# Substitutions in a minibinder against the acetylase RimI

The target was the ribosomal protein S18 acetylase RimI from Methanosarcinales.

Target sequence: MEIREGLPDDLGRLIDFMELVDHEFVPPLSLRPGGIYDRVSGTLAKVDSNFLIGESNGRVVGAVGYRKNWNGTEEVMGEAYISFIAVHPGYRGQNIARLLDRALAKKLWSDWMTHVNVTTWSTNPGAYRMYQQLGYVVSKTLEDHRGPGVDTIYFRKSFK

Starting binder sequence: GITQEDLEKLKSEIIDFMLDAFEEFIEKNKDEKKIKKFMKKLSKYFLKFAKLFIKAMKKVKKGENGEEVENLLKQIKELYKEAQKDLQ

Predicted starting complex, target first:
């Protein structure tokens, strides 16, 4: 597997990949504002954002989307945010999420980012467990932020 | 003399070391309080390295890569030895 930065020509392949994993997200990416197209095209177009793409034999086997100097809610110099991370269902059990997170941490540290932030909903225990296993720790919880009984959980990692 | 490539190579090596140290720590320690404490220690080293590397790289880029850059490189290497002892 090779990991590389996304290019404008990756738009179609990243859309196809997000459609493949869409229902693993809570809520699904396709139901979020702007849908999958705007999410991918916006990430590829912004100066401080991109994807790292894991490829095997020309296939996207995993990807992580990020934005520098953004903590998930506001601009914060020196902090970054994970906007997307997923592994192709057929390639699980090969540590791809850890490899993507490691590659992202190295890139962000090389760009002098000090922190990486990510959020999930309390109704998504799979994402919660994944971030804990990657070494993220809960930094805050906004109770009922998404509705009664549905919290927004912020995870944070320093110097990855 | 000391080149931009020399500094980038050392920066990459030190970043890989700190990432390895963190990954090893979280494999052995699942206590969130201990992980936060280790992250704080990593943060201190990262900021110290960043200050030294930014200064050294700026001087090399300007063609000012004499005694001052050599001294900064010496400080980076000393800090690296300290981090290797402290983070393992």

All structures and binding effects described here were predicted by computation, not measured.

## 1. E23R and L42V

The predicted effect of E23R with L42V was negative, so the starting sequence remained the working design. In the binder's first helix, Glu23 had formed a salt bridge with target Arg102; Leu42, in the second, had made no consistent contact. The variant could not be placed reliably. Repulsion between the arginines was a plausible cause, although neither substitution was isolated.

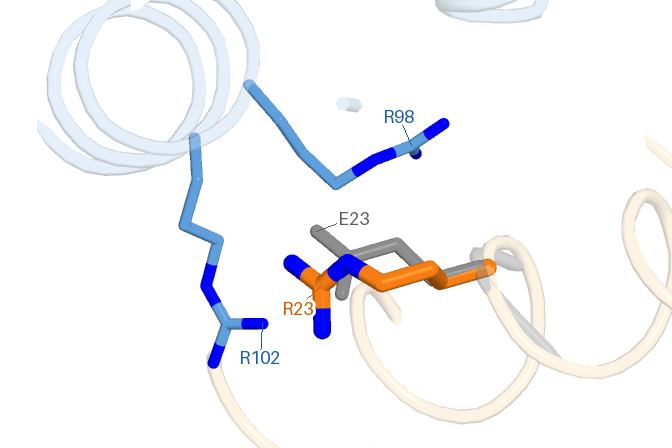
E23R overlaid on the earlier pose, with the old side chain gray, the new one orange, and target Arg98 and Arg102 blue. Throughout, dashed lines are the polar contacts of just the one model drawn; the text counts only contacts that most of the models share.

## 2. L42W and A50F

Combining L42W and A50F had a negative predicted effect. Binder Ala50 had rested against target Trp112, whereas the variant had no dependable binding position. Either enlarged side chain may have crowded the second helix's approach.

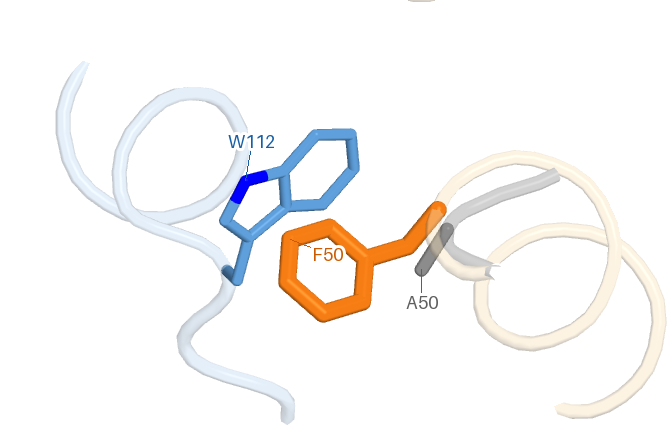
A50F overlaid on the earlier pose, beside target Trp112.

## 3. M39Q and S43G

For M39Q with S43G, the predicted effect was strongly positive, and this variant became the working design. Binder Met39 had lain against target Val137, Lys157 and Ser158; glutamine instead hydrogen-bonded to the backbone of target Gly135. Binder Ser43 had packed against target Phe159, while glycine only grazed that residue and Lys160. Binder Glu23 also gained a salt bridge to target Arg98. The polar amide, the space freed by glycine, or both may have improved the fit.

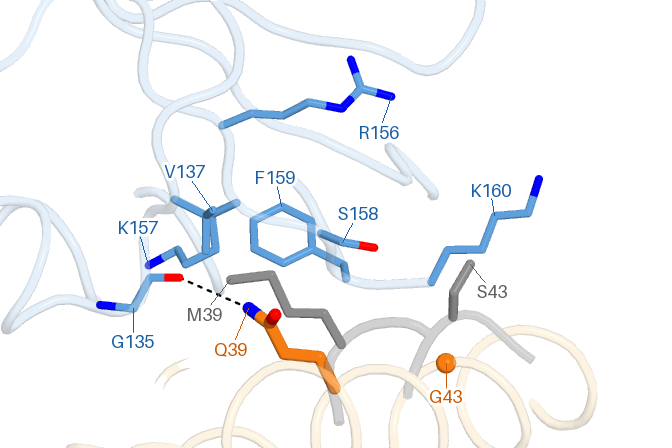
M39Q and S43G with target residues including Gly135, Val137 and Phe159.

## 4. M18K and F46Y

M18K and F46Y together produced a negative predicted effect. Binder Lys18, like the methionine before it, contacted target Trp109. Binder Tyr46 kept the phenylalanine's packing against target Trp109 and Trp112, reached Phe159 and Lys160, and hydrogen-bonded to the backbone of Trp112 and Met113. The cost of partly burying a charged lysine may have outweighed these additions.

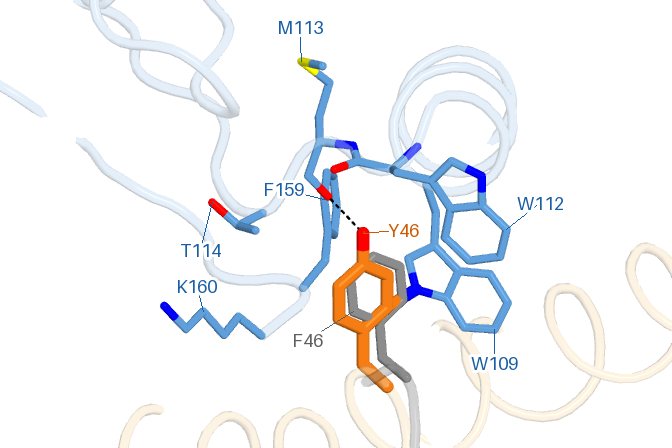
F46Y with target residues including Trp112, Met113 and Lys160.

## 5. F46Y

Alone, F46Y had an essentially neutral predicted effect and was not retained. Tyrosine preserved the tryptophan contacts, added packing against target Met113, Thr114 and Phe159, and hydrogen-bonded to the backbone of Trp109 and Met113. More extensive contact thus brought no evident benefit. The result also pointed to M18K as the likely liability in the preceding trial.

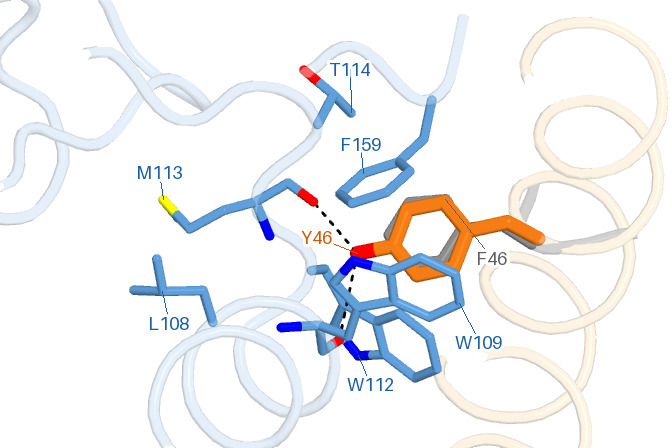
F46Y with target residues including Trp109, Met113 and Thr114.

## 6. E23H and G43Q

The predicted effect of E23H with G43Q was strongly negative. Histidine removed the carboxylate through which binder Glu23 had paired with target Arg98 and Arg102, while glutamine added bulk near target Phe159 and Lys160. No reliable complex emerged, and either substitution could have been responsible.

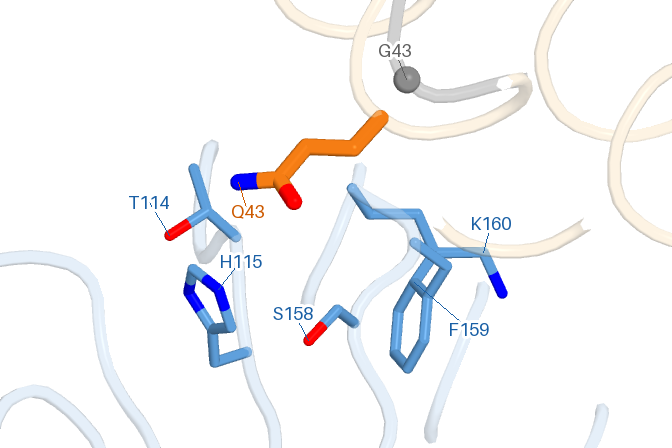
G43Q with target residues including Ser158, Phe159 and Lys160.

## 7. F46H

F46H gave a large positive predicted effect and was carried forward. Histidine maintained packing against target Trp109 and Trp112 and added a hydrogen bond to the Trp109 backbone. Binder Gln39 gained contact with target Ser158, and binder Phe49 with target Trp112, while binder Ile15 and Leu47 lost contact with target Ser110 and Lys160, respectively. Since tyrosine had also bonded to this backbone without benefit, the smaller ring may have mattered as much as its polarity.

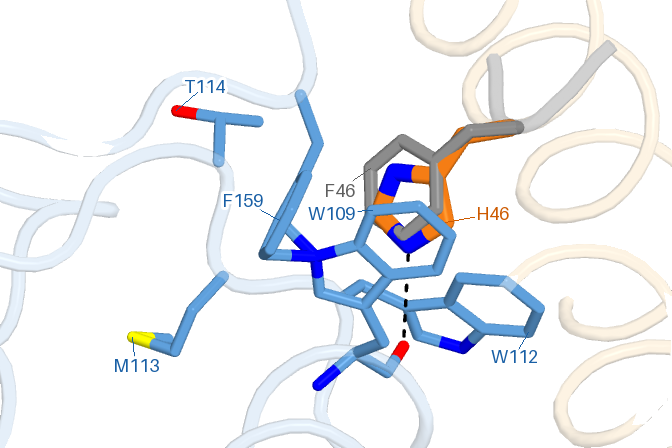
F46H with target residues including Trp109 and Trp112.

## 8. E32Q

With E32Q, the predicted effect was negligible, and the working design stood. Glutamate and glutamine at this second-helix position both touched target Val137, suggesting that the contact did not require a charge.

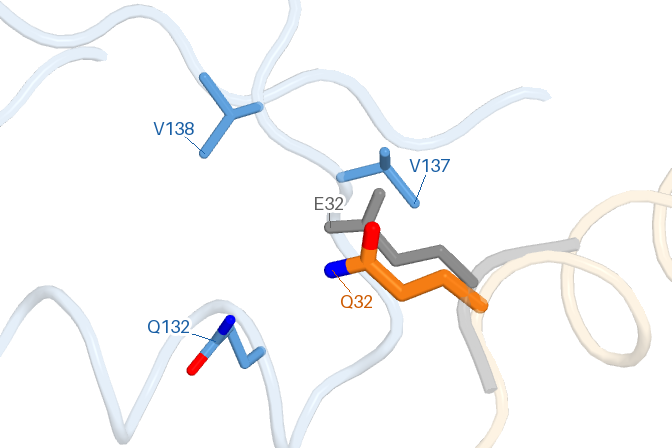
E32Q with target Gln132, Val137 and Val138.

## 9. F49V

F49V was roughly neutral in its predicted effect and was not adopted. Binder Phe49 had leaned on target Trp112, which the shorter valine scarcely reached. This aromatic contact appeared dispensable, perhaps because neighboring binder residues also covered the tryptophan.

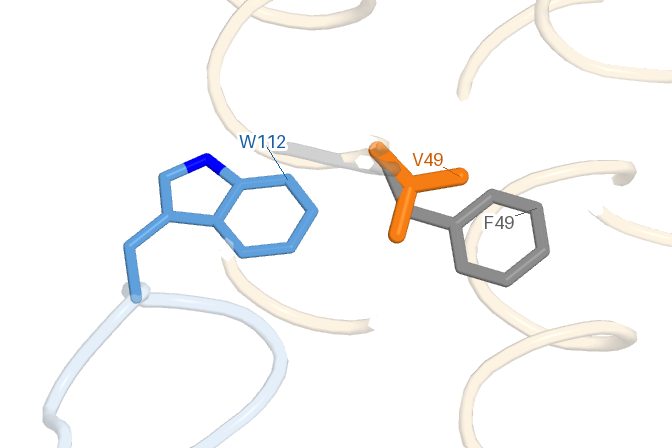
F49V beside target Trp112.

## 10. D16L and K40R

Pairing D16L with K40R had a strongly negative predicted effect. Binder Asp16 had formed salt bridges with target Arg102 and Lys106, while binder Lys40 had only brushed target Lys160. Neither replacement held a steady contact. The binder shifted, its Lys11 and Ser12 losing hydrogen bonds to target Ser110 and Lys106, and its Ile15 and Ile54 finding new packing partners. Loss of the aspartate's charge seemed the likelier cause, but was not tested separately.

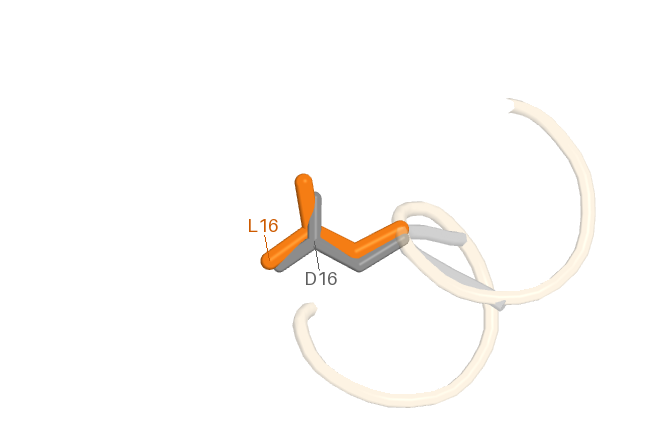
D16L with the old binder overlaid on the new pose and no target residue near enough to draw.

## 11. G43E

The predicted effect of G43E was large and negative. Binder Gly43 had sat lightly against target Phe159 and Lys160; with glutamate, the binding position became uncertain despite the nearby positive charge. Together with the serine and glutamine variants, this suggested that the site had little room for a side chain.

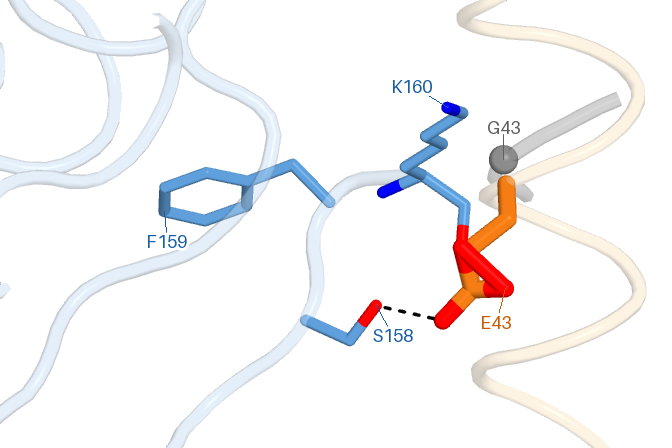
G43E with target Ser158, Phe159 and Lys160.

## 12. I15A

I15A had a positive predicted effect and entered the working design. Like isoleucine, alanine contacted target Lys106 and Trp109. Binder Ile14 and Phe49 now also reached that tryptophan, and binder His46 gained a hydrogen bond to the backbone of target Phe159. In exchange, binder Leu19 and Ile26 lost contact with target Trp109 and Leu134, respectively, and binder Gln39 lost its hydrogen bond to target Gly135. The smaller side chain may have let both helices settle more favorably around the tryptophan.

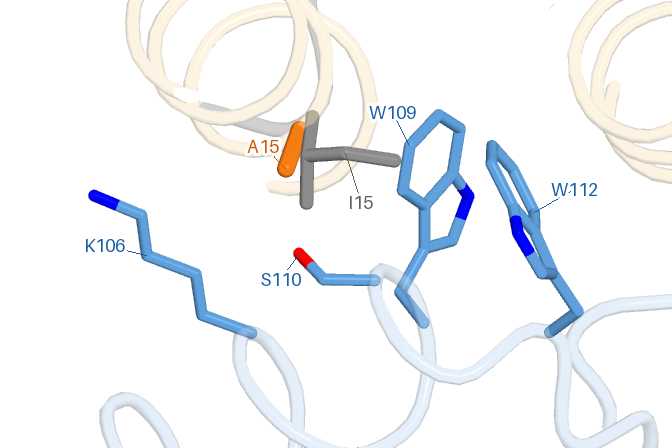
I15A with target Lys106, Trp109, Ser110 and Trp112.

## 13. K11N and H46I

For K11N with H46I, the predicted effect was strongly negative. Binder Lys11 had hydrogen-bonded to the backbone of target Ser110 and lain against Trp112. Asparagine may have been too short to do likewise, and isoleucine could not reproduce the side-chain hydrogen bonding of binder His46. The variant lacked a trustworthy placement, and the two effects could not be separated.

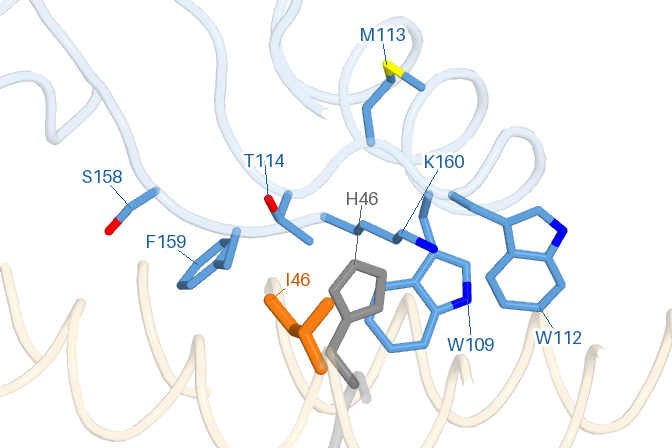
H46I with target residues including Trp109, Trp112 and Phe159.

## 14. A50V

A50V produced a large negative predicted effect. Binder Ala50 had fitted against target Trp112, but valine yielded no well-defined complex. Consistent with the earlier phenylalanine variant, the space probably accommodated little more than a methyl group.

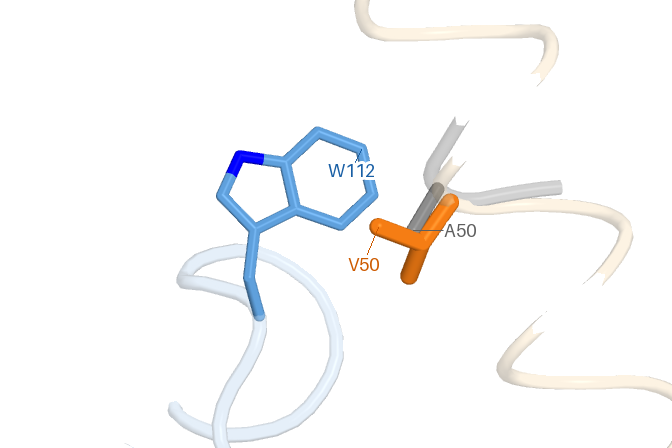
A50V beside target Trp112.

## 15. I14R

The predicted effect of I14R was strongly negative. Arginine kept the isoleucine's contact with target Trp109 and extended to Trp112. However, binder His46 lost its hydrogen bonds to the target backbone, and binder Ala15 lost contact with target Lys106. The long, charged side chain may have unsettled the fit around the tryptophans, at a cost that contacts regained by binder Ile26 and Gln39 did not offset.

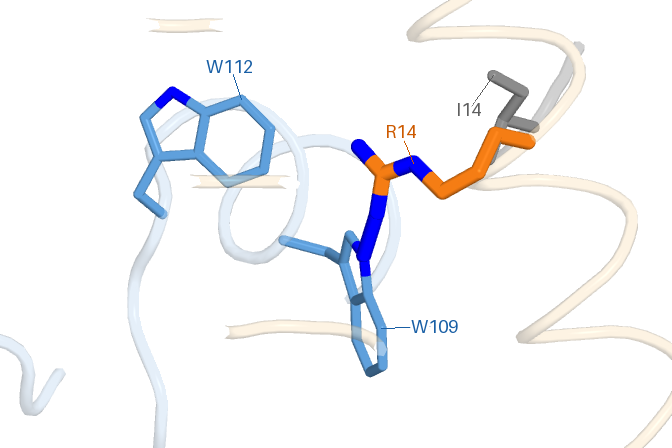
I14R with target Trp109 and Trp112.

## 16. L42Y and H46F

Together, L42Y and H46F had little net predicted effect and were not retained. Binder Leu42 had only skimmed target Phe159; tyrosine packed against it and hydrogen-bonded to target Trp109. Binder Phe46 lost the histidine's hydrogen bonds but touched target Thr114, Phe159 and Lys160 as well as the tryptophans. Given histidine's earlier advantage, the tyrosine may have compensated for its removal, although L42Y was never tested alone.

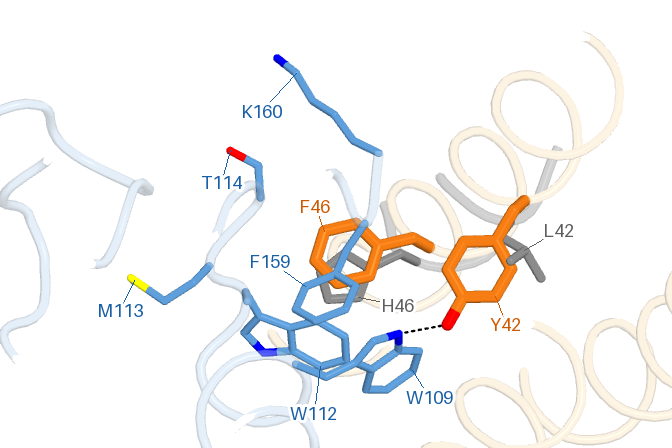
H46F and L42Y with target residues including Trp109, Trp112 and Phe159.

## The final design and the target's preferences

The best design came from trial 12 and carried I15A, M39Q, S43G and F46H. Its predicted binding was far better than that of the starting design, and its interface was modelled with confidence.

Final binder sequence: GITQEDLEKLKSEIADFMLDAFEEFIEKNKDEKKIKKFQKKLGKYHLKFAKLFIKAMKKVKKGENGEEVENLLKQIKELYKEAQKDLQ

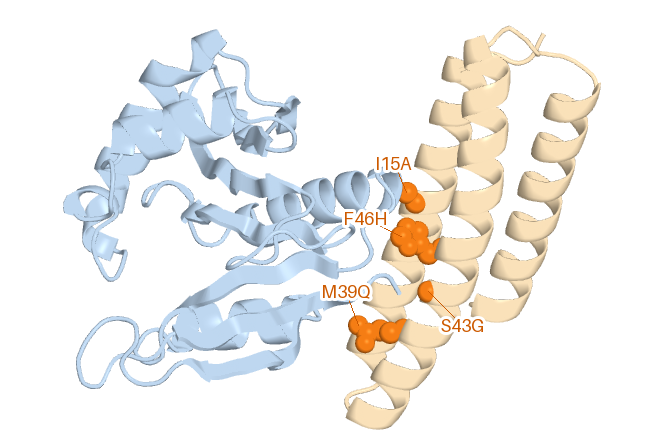
The final complex, with the target pale blue, the binder pale orange and the substituted side chains as orange spheres.

On the binder's first helix, the predictions favored designs with acidic residues at positions 16, 20 and 23 facing target Arg102, with binder Asp16 also reaching target Lys106. Binder Lys11 and Ser12 supplied hydrogen bonds, while Ile14, a small Ala15, Met18, Leu19 and Phe22 provided nonpolar packing. Several of these roles rested on modelled contacts alone.

On the second helix, the predictions favored glycine at 43, alanine at 50 and histidine at 46, whose compact polar ring met target Trp109 and Trp112 and the nearby backbone. Binder Phe53 and Ile54 also covered target Trp112, and binder positions 32 and 49 tolerated the substitutions tried. The contribution of binder Gln39 remained unresolved.

The predictions argued against adding bulk at binder positions 43 and 50 or placing arginine at 14. Less directly, they disfavored lysine at 18 and removal of the acidic side chains at 16 and 23.